Interviewer: The site has a glutamate on a helix, a charged side chain with a tyrosine, a threonine and small alanines close by. The protein is a DUF3168 domain-containing protein from Alphaproteobacteria, possibly just one domain of it.

Its sequence is: MSDPALAVQKAVYEQLTASASLVALISGRVYDSVPEQKSFPYVVIGEDQVNDDGDGCSDGSEIFVDVHVWSRRPGKVEAKSIGGAVRAALGGPIPMEGFATIVGQFYRSHYLTDPGDGLTAHGVLTFRYLVEPL

The binder is a nanobody, numbered sequentially along the chain, and it starts as: QVQLQESGGGLVQPGGSLRLSCAASGSTSSIGTMGWYRQVPGKERELVATISRSGRPDFADSARGRFTISRGNAKNTVYLQMNNLKPEDTAVYYCWSPLGYFTGESTWGQGTQVTVSS

Co-folded model of the target and the binder:
Amino acid sequence: MSDPALAVQKAVYEQLTASASLVALISGRVYDSVPEQKSFPYVVIGEDQVNDDGDGCSDGSEIFVDVHVWSRRPGKVEAKSIGGAVRAALGGPIPMEGFATIVGQFYRSHYLTDPGDGLTAHGVLTFRYLVEPL
Amino acid sequence: QVQLQESGGGLVQPGGSLRLSCAASGSTSSIGTMGWYRQVPGKERELVATISRSGRPDFADSARGRFTISRGNAKNTVYLQMNNLKPEDTAVYYCWSPLGYFTGESTWGQGTQVTVSS
Repeated sequence: MSDPALAVQKAVYEQLTASASLVALISGRVYDSVPEQKSFPYVVIGEDQVNDDGDGCSDGSEIFVDVHVWSRRPGKVEAKSIGGAVRAALGGPIPMEGFATIVGQFYRSHYLTDPGDGLTAHGVLTFRYLVEPL
Repeated sequence: QVQLQESGGGLVQPGGSLRLSCAASGSTSSIGTMGWYRQVPGKERELVATISRSGRPDFADSARGRFTISRGNAKNTVYLQMNNLKPEDTAVYYCWSPLGYFTGESTWGQGTQVTVSS
């Protein structure tokens, strides 16, 4: 029970798929592994980084999770709208199986547009969680 | 494998109410979020409502204020209470769960018809 990585991945997936506003924007397309045949827009749960946050009295962990937004509408408006819904869904403490979430917060985001064709926008949002085993 | 079974659809007059039920069976320990979509022929399925593992509801704008969603005590049954129904609510309603932790796929029920007509 010392590594929360799986619990975090499940919790993020559940929070994103439980957000009606997000699910409506992306037709429920939240992935861990993107299928070969995909439709835009969609969201991908990316890499996470788990750090030991022990303070001598607990075995807590600090987790940074990246969430990726992919959009083919011209410009960045659609990607930023989806990113806003992701931020609302994940920007506070979230339930995690086997852990108590002490802190949950939006950490940062950035958005890119493919300059070659102008068709693909990519947003990356990072969230920070501080958790302790139950 | 998880299977979803809807019930409670039917014909109702405008202003009326219906309560849909969805029962999950099979490997239900993996079930978190459940919800409802609806589909008018020739159009894409649209989200109506979701309910998290802990029972927290959320709604699409079209359903907010008129519909409620709840889970049974065992958390494998979900109910959609639809009030003040309008002709534009006519659709096939599907129970849904994003059981994609390992595959990225969702599980769907077979659908139940709701018809709102005078």

How do the two meet?

Designer: Every structure and effect here comes from computation, not measurement. From the binder's CDR3, Tyr101 lies against target Lys10, Tyr13 and Glu14 and hydrogen bonds to that glutamate, while Pro98 rests on target Thr17. In CDR2, Arg53 forms a salt bridge with Glu14, and Thr50 and Asp58 hydrogen bond to the backbones of target Ala18 and Ala20, respectively. The binder's framework Leu47 covers target Ala20 and Val23.

Interviewer: Each step edits the incumbent, the best design so far, and is compared with it. What does T33I do?

Designer: It is predicted to destabilize the complex. The binder's Thr33, in CDR1, sits against target Ala18, and with isoleucine there the model finds no reliable pose. Isoleucine keeps the branched shape but replaces the hydroxyl with a larger, nonpolar group, so either size or polarity could be responsible.

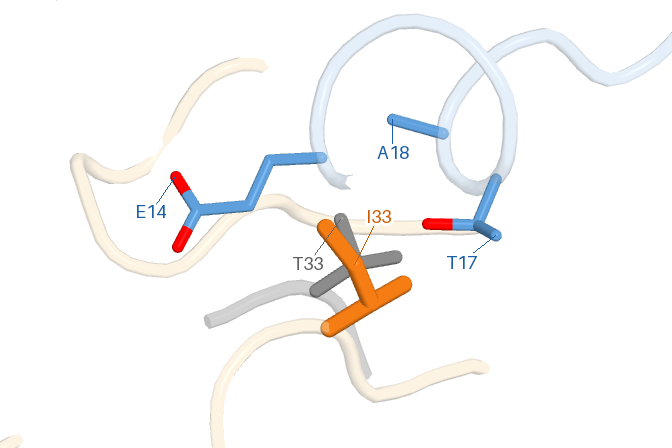
T33I near target Glu14, Thr17 and Ala18, with the old side chain gray, the new one orange and target residues blue. Here and below, any dashes link polar atoms that lie close in one sampled model; the text goes by what most predictions agree on, which may be fewer bonds.

Interviewer: What about Y101F, in CDR3?

Designer: That is computed to be neutral. Phenylalanine still lies against target Lys10, Tyr13 and Glu14, but has no hydroxyl to hydrogen bond with the glutamate. The bond seems to be worth little, perhaps because water can serve an exposed carboxylate equally well. The incumbent keeps its tyrosine.

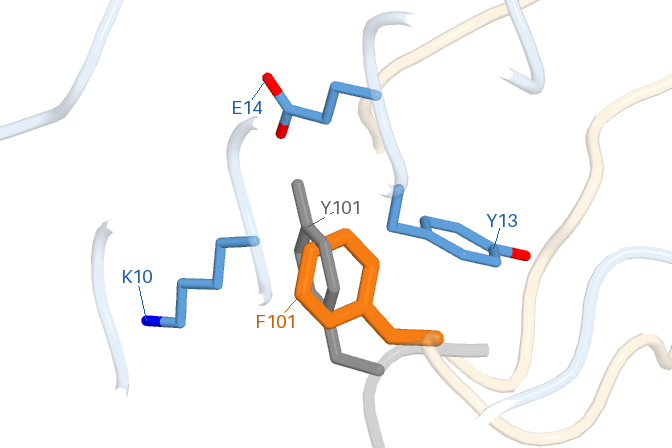
Y101F with target Lys10, Tyr13 and Glu14.

Interviewer: And G100Y, one position earlier?

Designer: Predicted stability is about the same. The binder's Gly100 only grazes target Tyr13, whereas tyrosine reaches Lys10 and Glu14 and hydrogen bonds to the latter. Meanwhile, binder Arg53 loses its salt bridge and Tyr101 loses its hold on Glu14. It looks like an exchange of partners around one glutamate, and the edit is not kept.

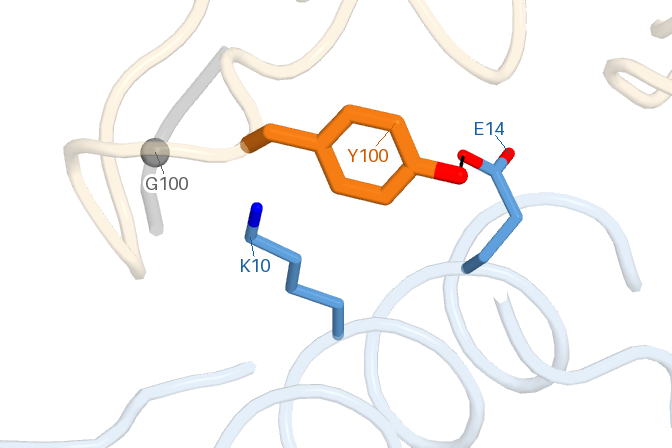
G100Y with target Lys10 and Glu14, the old binder laid onto the new pose.

Interviewer: How does T33Y fare?

Designer: It is computed to be unfavorable. Where the binder's threonine meets target Ala18, a large aromatic ring now has to fit, and no dependable pose emerges. Tyrosine has a hydroxyl too, but much farther from the backbone, so it is presumably a poor substitute for a compact polar group.

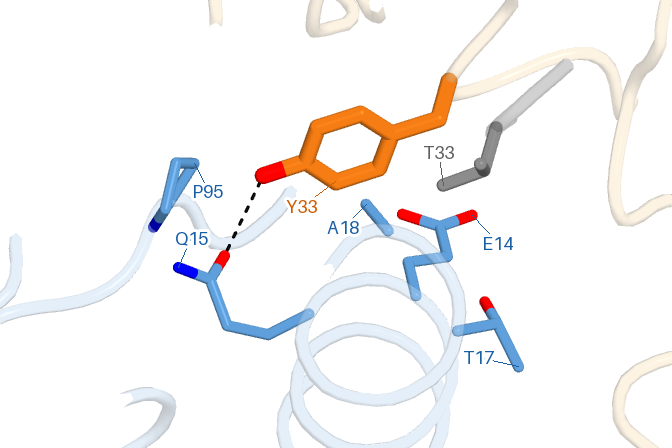
T33Y with target Glu14, Gln15, Thr17, Ala18 and Pro95.

Interviewer: And T33R at the same position?

Designer: Arginine is also predicted to destabilize the complex. It could in principle pair with target Glu14, yet the pose that puts threonine against Ala18 gives way to an uncertain one. Aliphatic, aromatic and charged replacements all exceed threonine in size, so I infer that room is limited. Thr33 stays.

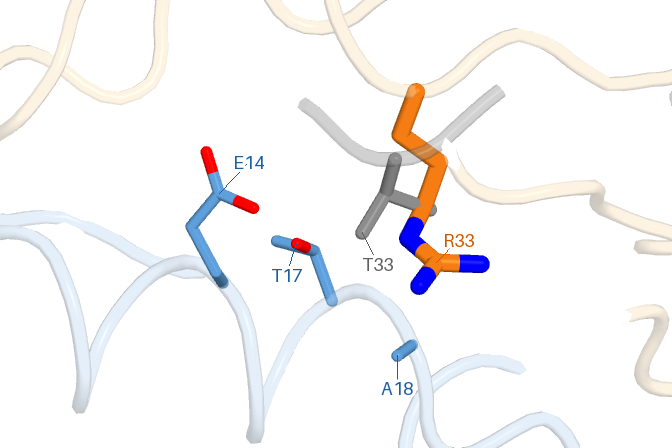
T33R with target Glu14, Thr17 and Ala18.

Interviewer: What happens with S106Q, in CDR3?

Designer: This edit is predicted to stabilize the complex. The binder's Ser106 has no lasting contact with the target, while glutamine hydrogen bonds to the backbone of Ser27, in a target loop. Loops often leave backbone groups available, and the longer side chain probably brings its amide within reach of one. The design with S106Q becomes the incumbent.

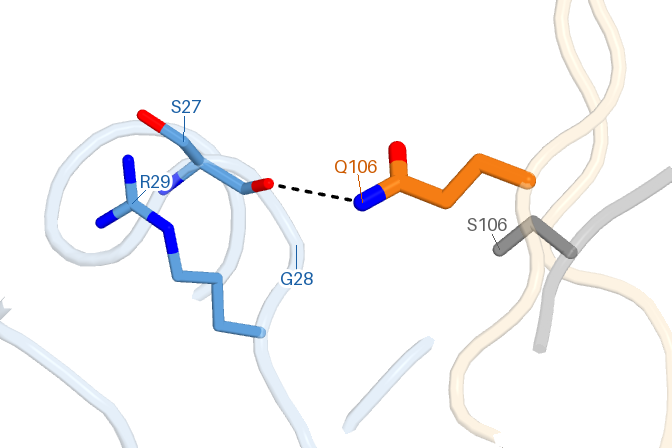
S106Q with target Ser27, Gly28 and Arg29.

Interviewer: From that incumbent, what does T50F give?

Designer: It is computed to be strongly unfavorable. In CDR2, Thr50 hydrogen bonds to the backbone of target Ala18 and now nestles against Ala20. With phenylalanine the model cannot settle on a pose. The ring cannot make that bond, and it is probably too bulky for such a close approach to the target's main chain.

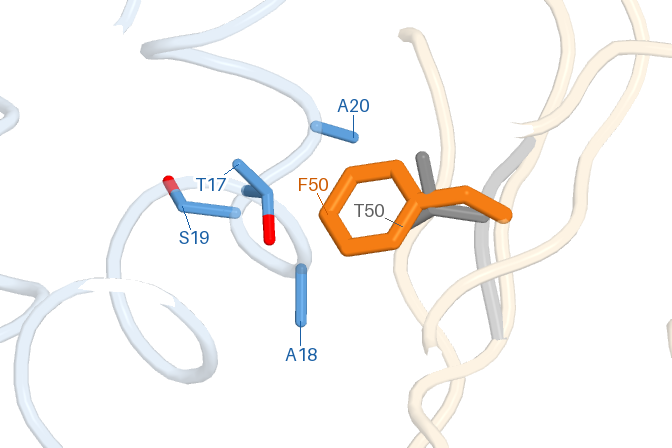
T50F laid onto the earlier design's pose, with target Thr17, Ala18, Ser19 and Ala20.

Interviewer: What about F59Y, also in CDR2?

Designer: No real change in stability is predicted. The binder's Phe59 just brushes target Ala20, and tyrosine does the same. The ring is preserved and the added hydroxyl finds no partner on the target, so the incumbent stands.

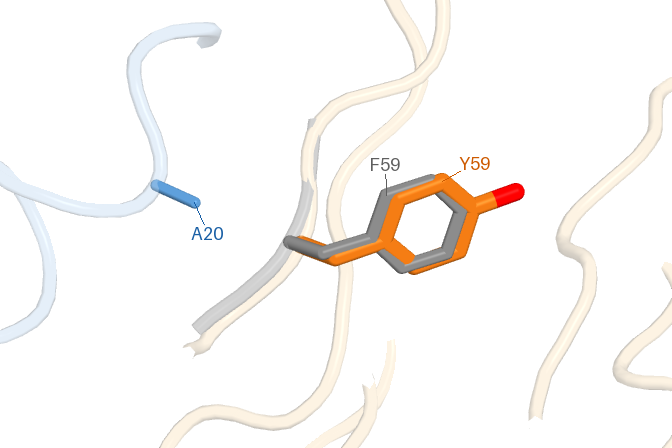
F59Y with target Ala20.

Interviewer: How does G100V compare?

Designer: It comes out neutral in the computation. Valine replaces glycine's faint touch on target Tyr13 with packing against Lys10 and Glu14, while binder Thr50 loses contact with Ala20. Covering parts of flexible, charged side chains may bring little reward. Glycine remains.

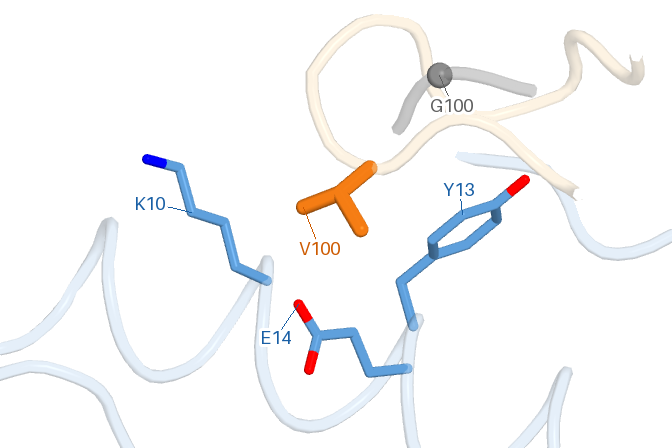
G100V with target Lys10, Tyr13 and Glu14.

Interviewer: What is the effect of T50S?

Designer: It is predicted to destabilize the complex greatly. Threonine bonds to the target's Ala18 backbone and touches Ala20, but serine yields no trustworthy pose, despite keeping a hydroxyl. The missing methyl may fill space or help orient that hydroxyl. With both a larger and a smaller residue faring badly, the position seems to need threonine's particular shape, and it stays.

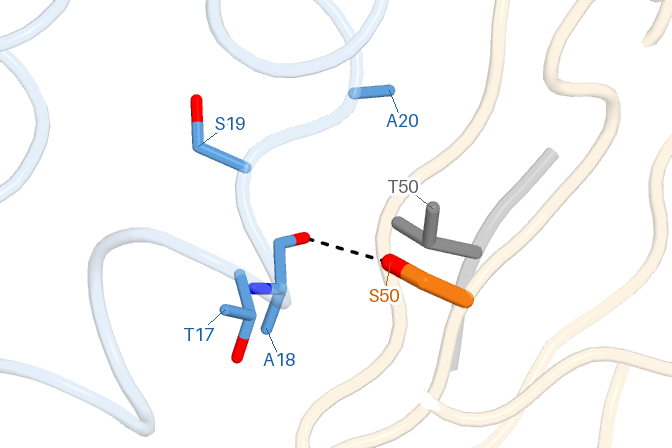
T50S with target Thr17, Ala18, Ser19 and Ala20.

Interviewer: And G100L?

Designer: That is computed to be neither favorable nor unfavorable. Leucine leans on target Glu14, where glycine only skims Tyr13. Elsewhere in the binder, Gln106 gains a hydrogen bond to the target's Gly28 backbone, and Thr50 comes away from Ala20. Position 100 appears to have room for varied side chains without profiting from them, so it is left alone.

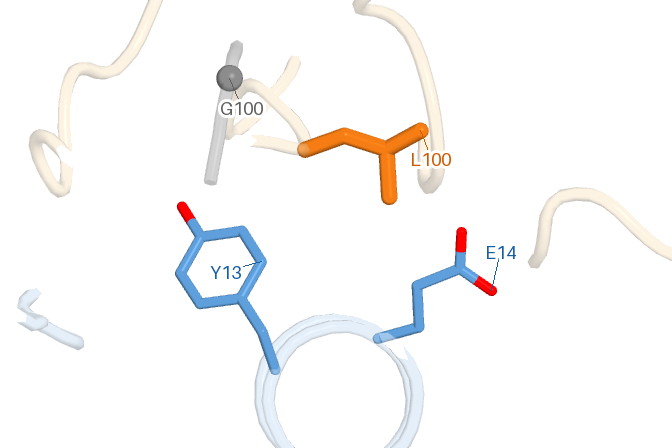
G100L with target Tyr13 and Glu14.

Interviewer: What does P98Q do in CDR3?

Designer: It leaves predicted stability essentially unchanged. The binder's proline rests on target Thr17. Glutamine keeps that contact and adds hydrogen bonds to Tyr13 and the Gly28 backbone, while binder Thr50 loses Ala20. The new bonds may only repay the cost of taking the amide out of water. The edit is not carried forward.

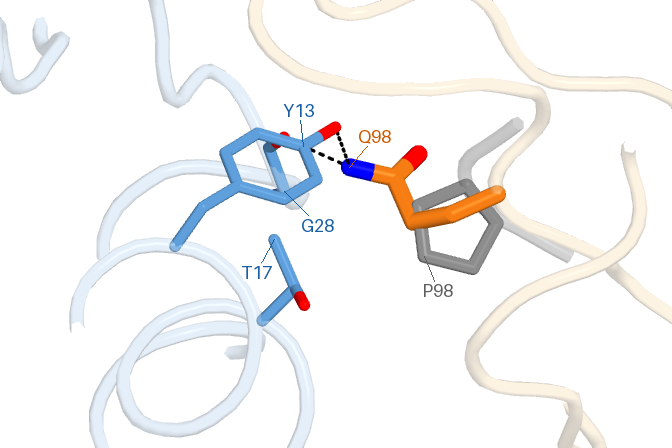
P98Q with target Tyr13, Thr17 and Gly28.

Interviewer: How about S52R, in CDR2?

Designer: The computed effect is very unfavorable. The binder's Ser52 makes only glancing contact with target Ala18, and with arginine there is no convincing pose. A residue with little contact does not necessarily have free space around it. This one probably sits too near the helix to take a long side chain, so serine is retained.

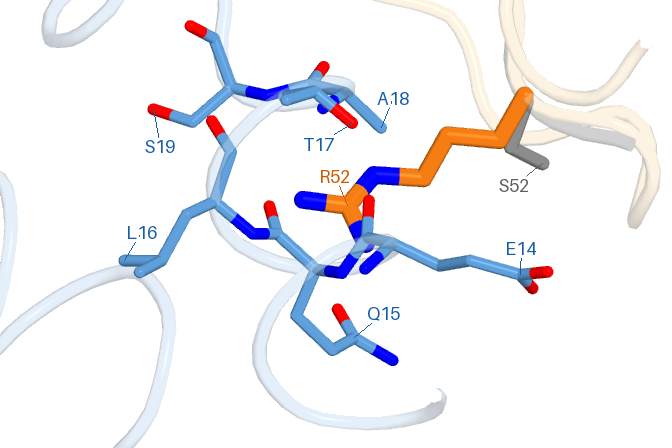
S52R laid onto the earlier design's pose, with target Glu14, Gln15, Leu16, Thr17, Ala18 and Ser19.

Interviewer: What comes of Y101R?

Designer: It is computed to be about neutral. In the incumbent, Tyr101 packs against target Tyr13 and Glu14 and hydrogen bonds to the glutamate. Arginine scarcely reaches Tyr13 and forms no salt bridge with Glu14. The contacts don't explain why giving up so much costs so little. The incumbent is unchanged.

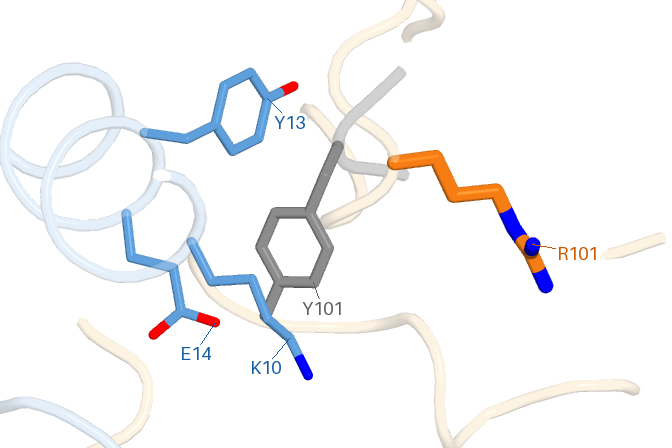
Y101R with target Lys10, Tyr13 and Glu14.

Interviewer: And Y101S?

Designer: Again, the complex is predicted to be about as stable as before. Serine gives up the tyrosine's packing and its bond to target Glu14, keeping just a slight touch on Tyr13. Binder Gln106 moves its backbone hydrogen bond from Ser27 to Gly28, and Thr50 leaves Ala20. Tyr101 stays, but three such different substitutes suggest that the complex depends little on it.

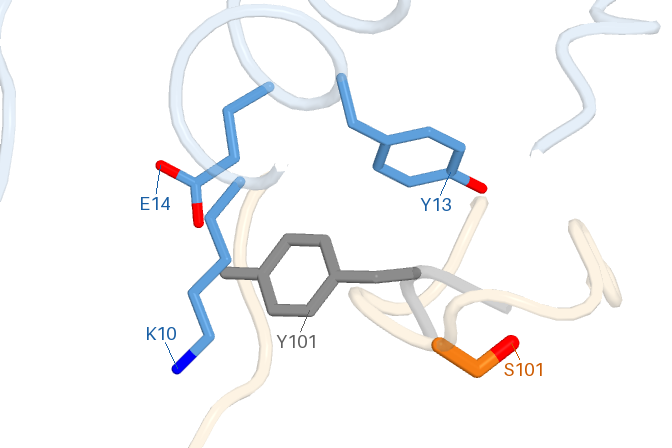
Y101S with target Lys10, Tyr13 and Glu14.

Interviewer: What does F59I bring?

Designer: It is computed to be unfavorable, and is dropped. Isoleucine brushes target Ala20 as lightly as phenylalanine does. Binder Thr50 loses Ala20, but that also happens in neutral steps, so the contacts offer no clear cause. Since tyrosine is tolerated, an aromatic ring here may support the binder's own structure around CDR2.

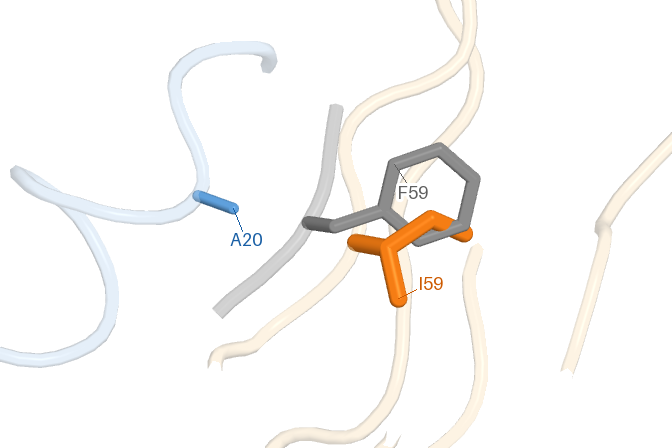
F59I with target Ala20.

Interviewer: What about P98I?

Designer: It is predicted to stabilize the complex substantially. Proline touches only target Thr17, while isoleucine spans Tyr13, Thr17 and Gly28. Binder Gln106 now hydrogen bonds to the Ser27 side chain and the Gly28 backbone instead of the Ser27 backbone, and Thr50 loses Ala20. Glutamine at 98 reaches the same residues without benefit, so I infer that this spot between helix and loop prefers a branched, nonpolar filling. The new incumbent carries S106Q+P98I.

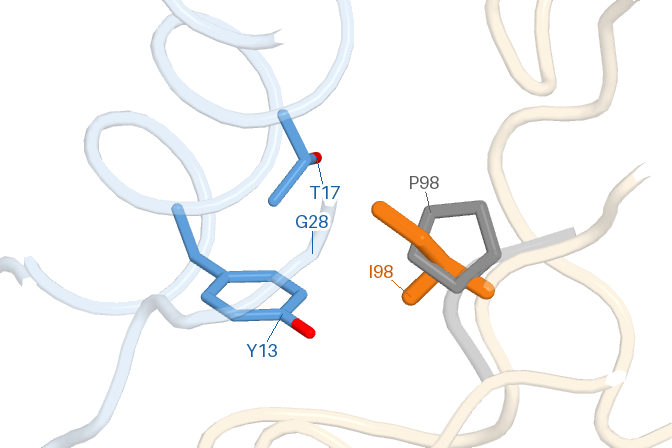
P98I with target Tyr13, Thr17 and Gly28.

Interviewer: And S52Q on that incumbent?

Designer: It is predicted to destabilize the complex. Glutamine presses on target Ala18, which serine hardly meets, and binder Thr33 and Thr50 pack there as well. But Thr33 loses target Thr17, Leu47 loses Ala24, and Arg53 loses its salt bridge with Glu14. As with arginine, the longer side chain seems not to fit without disturbing the binder's seating. Ser52 stays.

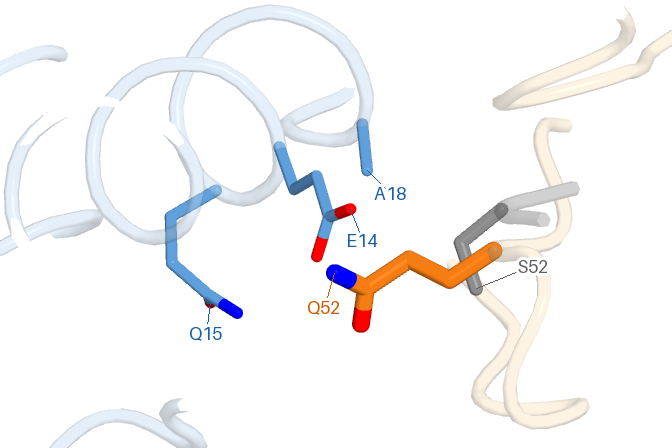
S52Q with target Glu14, Gln15 and Ala18.

Interviewer: Which design comes out best overall?

Designer: The one with S106Q+P98I. It has a confidently modelled interface and is predicted to be far more stable as a complex than the starting design.

Its sequence is: QVQLQESGGGLVQPGGSLRLSCAASGSTSSIGTMGWYRQVPGKERELVATISRSGRPDFADSARGRFTISRGNAKNTVYLQMNNLKPEDTAVYYCWSILGYFTGEQTWGQGTQVTVSS

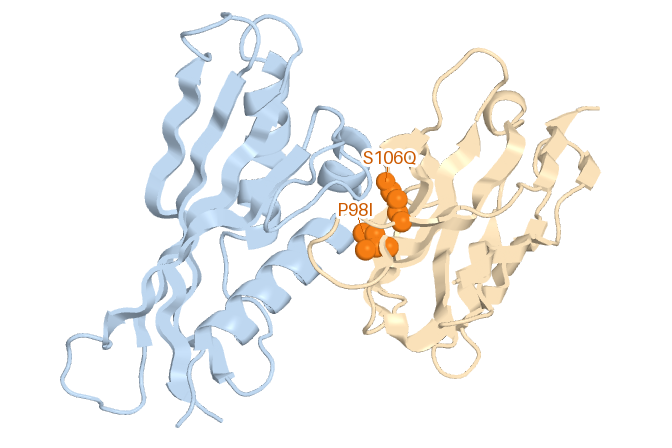
The whole final complex, with the target pale blue, the binder pale orange and the side chains that differ from the start as orange spheres.

Interviewer: So what does this target want from a binder?

Designer: The predictions favor a branched hydrophobic side chain at binder position 98, against target Tyr13, Thr17 and Gly28, and a polar one at 106 long enough to reach the Ser27 and Gly28 loop. Around target Thr17 and Ala18 they favor compact residues: Thr33, Ser52 and especially Thr50, with its backbone hydrogen bond. Position 59 does best with an aromatic ring.

In the final model, binder Leu47 covers target Ala20, Val23 and Ala24, Trp96 meets Val23, Asp58 bonds to the Ala20 backbone, and Arg53 pairs with Glu14. Binder Phe102 lies against target Gln9, Lys10, Tyr13, Asp32 and Ile45, with a main-chain hydrogen bond to Asp32. None of these binder residues is edited, so their individual worth is unknown.

The predictions argue against enlarging positions 33, 50 or 52, trimming Thr50 to serine, or putting isoleucine at 59. Positions 100 and 101 accept varied side chains, but no edit there brings a computed gain, even when it adds contact with target Lys10 or Glu14.